# Nanobody edits against a DUF6318 domain

The site on this DUF6318 domain-containing protein from Micrococcaceae poses a mixed chemical problem. Helices and strands present hydrophobic side chains, with polar and charged groups close by. A nanobody must cover the former without stranding the latter away from water or a partner.

Target sequence: MSCLSSATFSSVRPWTAVMALTMAVLLSGCQGGPAPSTQPSESSSTTASPATSAPVPTASATPSAPAVYKPADAKGKAENVPVPVMPELAKENSKAGLEAFIGYYYATLSYAYETGTTEKLLPLSSPTCALCTSLRKGIEASWKDGKWIAGATIRSATVEATFDPSASTQVAAIQVIQEPIEIRDRDGSLYQDPTGATNSASRAAMTFDDQRWLLVDLGLIR

Starting nanobody: QVQLQESGGGLVQAGGSLRLSCAASGRTSDLYAIGWFRQAPGKEREFVTAIIWDRGSTNYADSVKGRFTISRDNAKNTAYLQMNSLKPEDTAVYYCAGVQGPILGVEEQYAYWGQGTQVTVSS

In silico complex, binder last:
Amino acid sequence: MSCLSSATFSSVRPWTAVMALTMAVLLSGCQGGPAPSTQPSESSSTTASPATSAPVPTASATPSAPAVYKPADAKGKAENVPVPVMPELAKENSKAGLEAFIGYYYATLSYAYETGTTEKLLPLSSPTCALCTSLRKGIEASWKDGKWIAGATIRSATVEATFDPSASTQVAAIQVIQEPIEIRDRDGSLYQDPTGATNSASRAAMTFDDQRWLLVDLGLIR
Amino acid sequence: QVQLQESGGGLVQAGGSLRLSCAASGRTSDLYAIGWFRQAPGKEREFVTAIIWDRGSTNYADSVKGRFTISRDNAKNTAYLQMNSLKPEDTAVYYCAGVQGPILGVEEQYAYWGQGTQVTVSS
């Protein structure tokens, strides 16, 4: 029963964090001598208080604290946001792989809202996906001039894919749930009235080539 | 693809009213919202108001709250901007725009744009 205590960190959405960490370790940790570099910050953690560390008493006054996730709010942007990692299942040309890719797309979109970082989001869609492009451009613009986004967490709550192995384009219906979106100006004031929470249906069209899914269209279902 | 066409612009005296229309055609089921932007001479284009197509929820810029009202008629695929208590500083080219995503006050999220209609408010 002691393992149950691990449940204490489930509040951080462990599936996202676990998925990211697990994949990174599996992919790189083989033997190419990565043992040292993959996790350099241990000694790590906070060299900001160097004056006390060295040959110190039991009160190791200089240990670097692990990075702690902090969501955005009126006082500042999010810190130490876990980076989504594409699950291996999302690389399979199957119904399950398609559904895993959609989950990864929305996790990556949520990360982009929370951090302003769109680099991982950009390669997941084709220029033919007008909504995909609009979402990315809106996020990028919302992060200019010292602004940031608070809230905005978005997820694919359900995914219903048809998956026809003979078709070159696959289609899915997605229940998309998004928290209210706040854009904060540099001084923390609201840049505009917040966008309310939404729970909507979207239709996605995707192609699969060379072990990679690509969103080619995304739109609302009414 | 969505095509947007504004109408209803013109000259009006301060304190007067004007109603703009934005007719949408094409794949209008792709629209999350219709918004209005305006650009006064020598100024950057600015957000005025938007309406979420399915819900009817609205957002307004502070400078127009209480004076402007956005509405829509889903059967005609048309959004309307009722402008009351007009001031000379409301003089601008007014653009209708269509967005597929939820950030309504950021013009970069709007994928579809009309050609604009002039509104001139004389003192």

All structures and binding outcomes here are computed estimates, and none has been measured. Numbering runs sequentially along each chain, not by an antibody scheme. Each round edits the best design so far and is judged against it.

## Round 1: R55L and G101W

With R55L in CDR2 and G101W in CDR3, the nanobody is far less likely to bind, by the model. R55 donated a hydrogen bond to the target's A197 backbone, which leucine's side chain cannot do. G101 grazed target L131 and L135, where tryptophan may not fit. No reliable pose emerges to separate these explanations, and both edits are dropped.

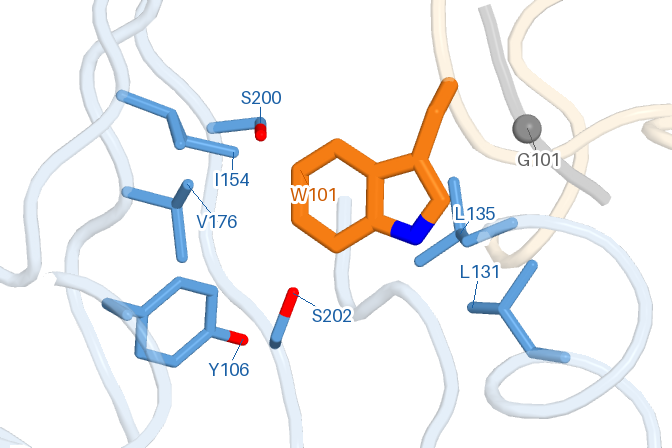
G101W near target L131 and L135, with the old residue in gray, the new in orange and the target in blue. Only one of the repeated predictions is pictured each time, with dashes for its possible hydrogen bonds; the description keeps to bonds found in a majority of the models.

## Round 2: D54N and E108D

Pairing D54N in CDR2 with E108D in CDR3 is predicted to be severely damaging. Asparagine lacks the charge for D54's salt bridge to target R222, and aspartate shortens a side chain that lay against target K137 and A141. The model cannot place this variant confidently, and neither edit is kept.

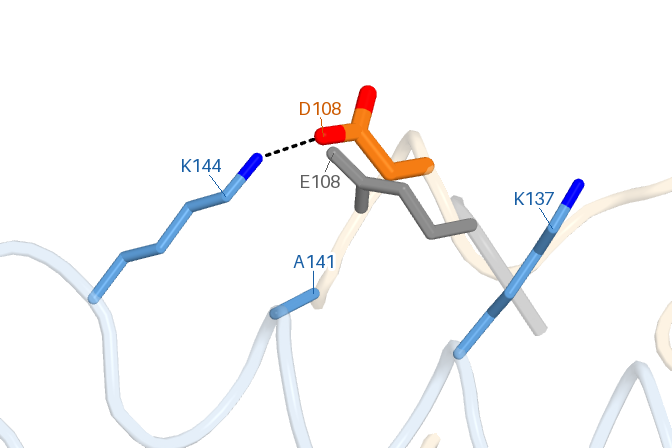
E108D beside target K137, A141 and K144.

## Round 3: E108D

E108D alone weakens the modelled interaction and is set aside. Aspartate keeps the charge but holds no steady contact, suggesting that glutamate's reach matters. The pose shifts, gaining contacts elsewhere but losing binder I103's contact with target Y113. The milder loss suggests that D54N added to the previous round's damage.

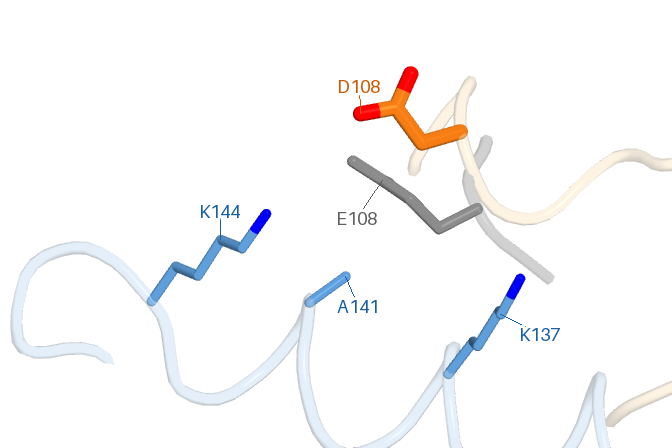
E108D with target K137, A141 and K144.

## Round 4: L31V and D54S

The variant with L31V in CDR1 and D54S scores below the best design so far and is dropped. V31 preserves the backbone hydrogen bond to target R222, whereas S54 loses both the salt bridge and the packing there. The missing acid is the likelier cause, though it is not isolated.

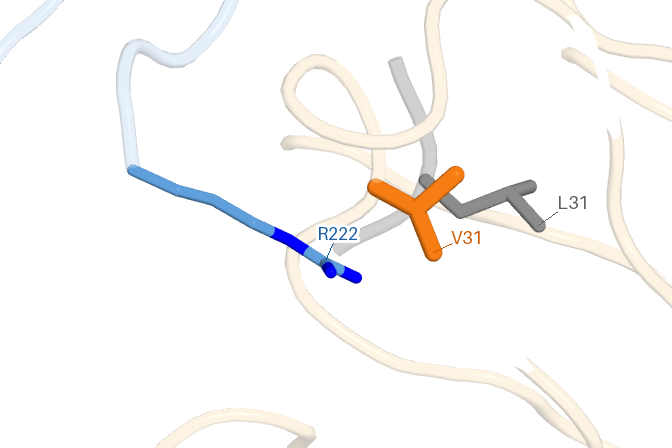
L31V next to target R222.

## Round 5: Y32M

Y32M in CDR1 is predicted to be tolerated, with no clear gain. Methionine rests against target L220 as tyrosine did, so the ring appears dispensable. Y32 stays.

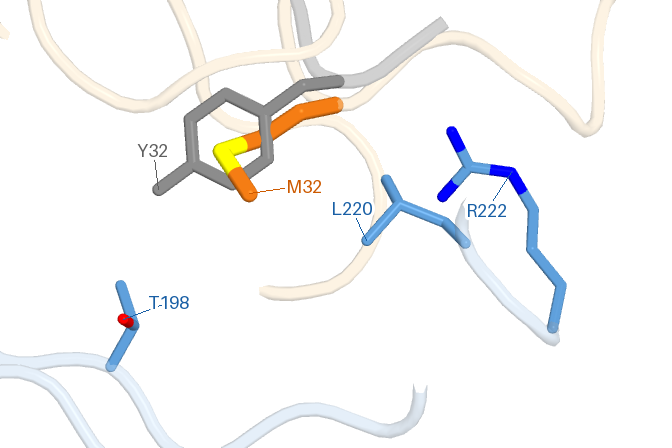
Y32M among target T198, L220 and R222.

## Round 6: G101L and Y112F

Together, the CDR3 edits G101L and Y112F are predicted to destabilize the complex greatly, and both are discarded. No dependable pose results. Binder Y112 had no steady target contact, so suspicion falls on crowding target L131 and L135 with leucine, although losing the tyrosine hydroxyl could also matter.

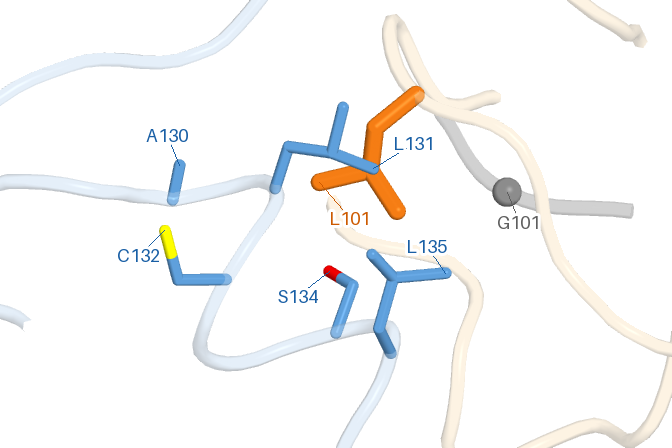
G101L, laid onto the earlier design's pose, near target L131, S134 and L135.

## Round 7: Q100L and V106I

With Q100L and V106I in CDR3, the modelled interaction gets much stronger, and both edits carry forward. L100 adds target A130 to glutamine's contact with L131. I106 settles against target I183 and Y191, where valine made only glancing contacts. Better hydrophobic burial is a plausible reason, but neither edit can be credited alone. Elsewhere, binder D30 gains a salt bridge to target R203, while binder P102 loses its backbone hydrogen bond to target T195.

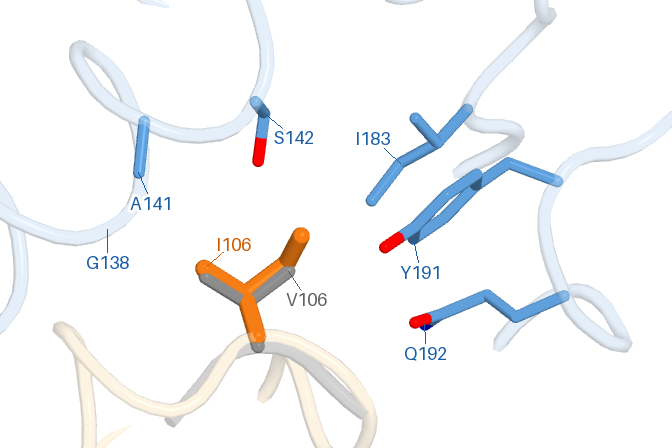
V106I facing target I183, Y191 and Q192.

## Round 8: P102V

P102V in CDR3 scores far below the new best design, so proline stays. Valine touches target F9 and T195 in place of I181, and binder Q109 loses its packing against target S134. Proline's ring restricts the backbone and may hold the loop in a shape that suits this surface.

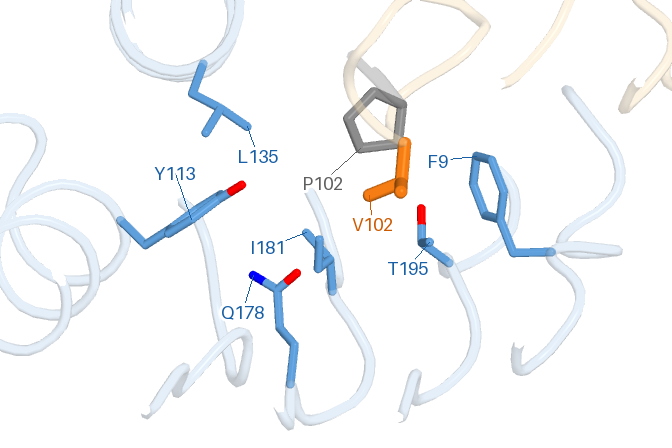
P102V with target F9, I181 and T195.

## Round 9: Y32N

Y32N leaves predicted binding about the same and is not adopted. Asparagine only brushes target L220 and R222. Since both methionine and this small polar residue can replace tyrosine, packing on L220 probably contributes little.

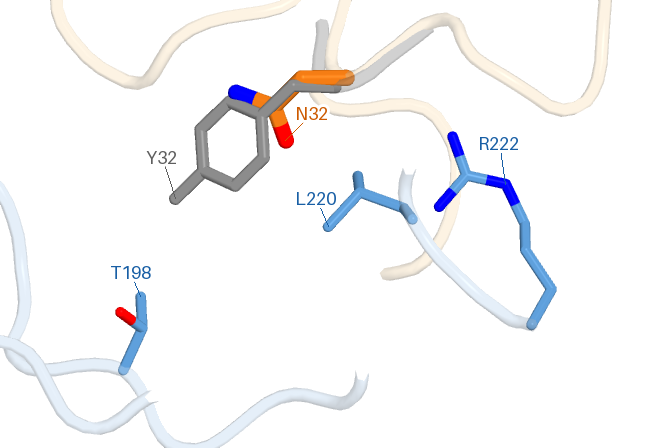
Y32N near target T198, L220 and R222.

## Round 10: I106W

By the model, I106W makes the nanobody much less likely to bind, and I106 is retained. Tryptophan keeps target I183 and Y191, adds A141, S142 and K147, and hydrogen-bonds to Y191. However, the pose shifts and binder E108 leaves target K137 and A141. The large ring seems to gain its contacts at the expense of the overall fit.

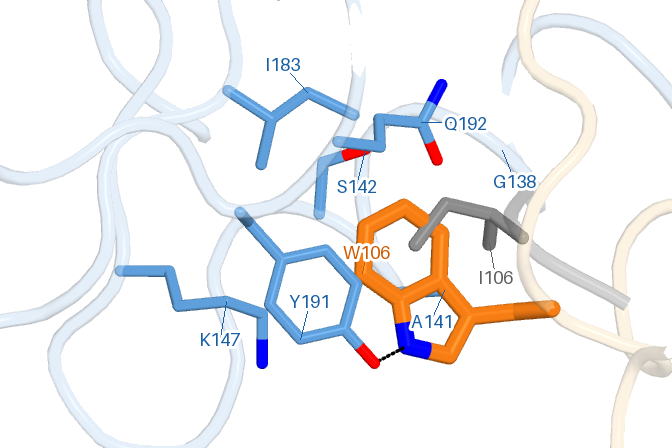
I106W amid target A141, S142, K147, I183 and Y191.

## Round 11: L100F

L100F is predicted to destabilize the complex and is not kept. Phenylalanine holds target L131 but loses A130, while binder I103 and Q109 lose packing on target I181 and S134, respectively. A flat ring may suit this helix surface less well than branched leucine.

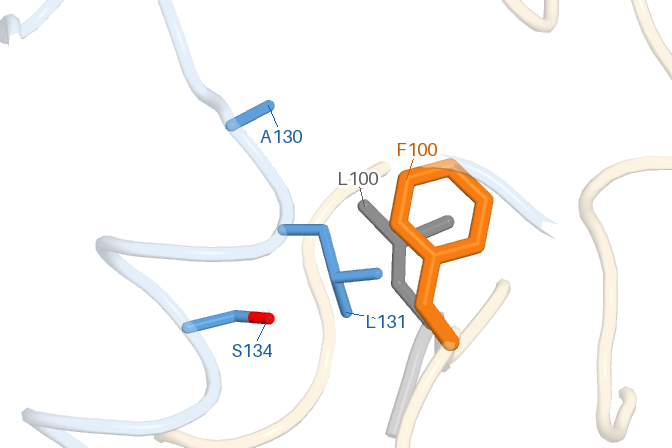
L100F against target A130, L131 and S134.

## Round 12: I103L

I103L in CDR3 is predicted to be advantageous and joins the best design so far. Isoleucine contacted target I181, and leucine also reaches Y113 and G138. Binder I106 now meets target G138 too. The two side chains are the same size, so moving the branch outward probably improves the fit.

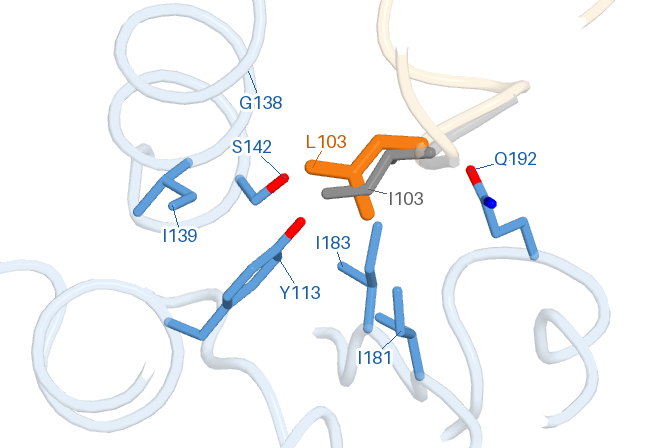
I103L among target Y113, G138 and I181.

## Round 13: V99A and Q109M

The modelled interaction strengthens with V99A and Q109M in CDR3, and both are kept. Neither residue at position 99 steadily touches the target. M109 gives up glutamine's hydrogen bonds to target S134 and its contact with G138, packing instead along S134 and hydrophobic L135. Binder L103 trades target I181 for I139 and I183, and binder N59 gains a hydrogen bond to the target's D193 backbone. Methionine's packing may explain the gain, but alanine could help indirectly.

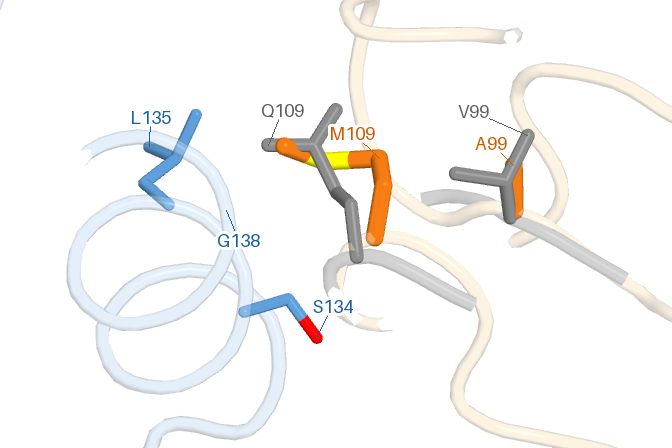
Q109M and V99A, with target S134, L135 and G138.

## Round 14: G101V and L103F

G101V with L103F scores far below the best design so far, and both are dropped. V101 presses against target S134 and L135, while F103 keeps I183 and gains I181 but loses Y113, G138 and I139. The pose shifts, breaking binder N59's and K65's links to target D193. Added bulk at either position could be displacing the loop.

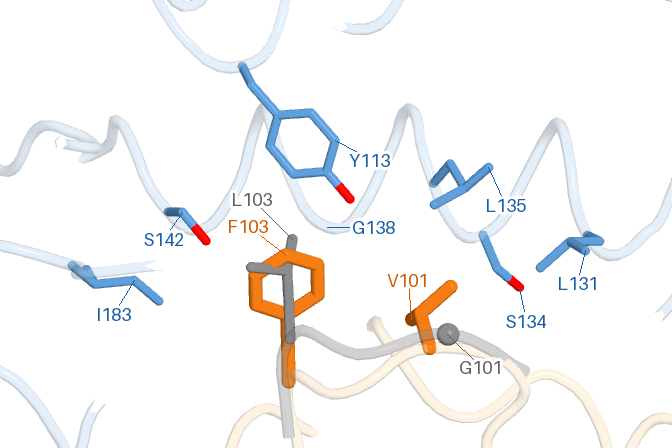
L103F and G101V near target Y113, S134, L135 and I183.

## The resulting design

The best design overall carries V99A, Q100L, I103L, V106I and Q109M. It scores far above the start, with a confidently predicted interface.

Final nanobody: QVQLQESGGGLVQAGGSLRLSCAASGRTSDLYAIGWFRQAPGKEREFVTAIIWDRGSTNYADSVKGRFTISRDNAKNTAYLQMNSLKPEDTAVYYCAGALGPLLGIEEMYAYWGQGTQVTVSS

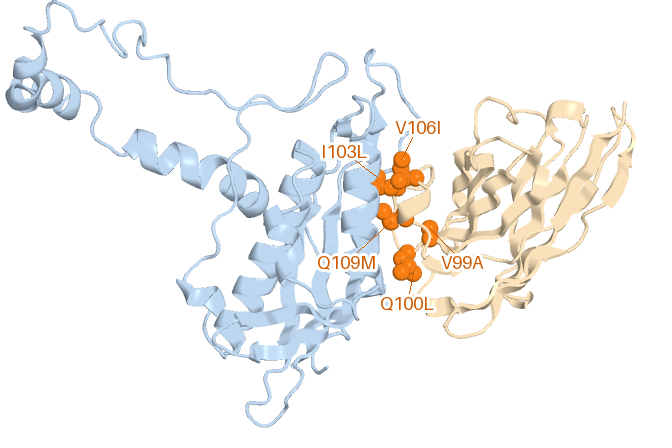
The whole final complex, with the target in pale blue, the binder in pale orange and the side chains that differ from the start as orange spheres.

## What this target wants

The predictions favor medium-sized, nonaromatic hydrophobic side chains in CDR3. Binder L100 covers target A130 and L131, L103 meets Y113, G138, I139 and I183, I106 lies against I183 and Y191, and M109 follows S134 and L135. They also favor proline at binder position 102 and glutamate's length at 108.

Around this core, the modelled complex pairs binder D54 with target R222 and framework K65 with target D193. Both variants lacking the acid at 54 fared worse, though each carried a second edit. Binder position 32 appears permissive.

The predictions argue against aromatic rings at binder positions 100 and 106, and possibly 103. Glycine is the safest choice at 101, where every replacement came with a large predicted loss, although none was tried alone.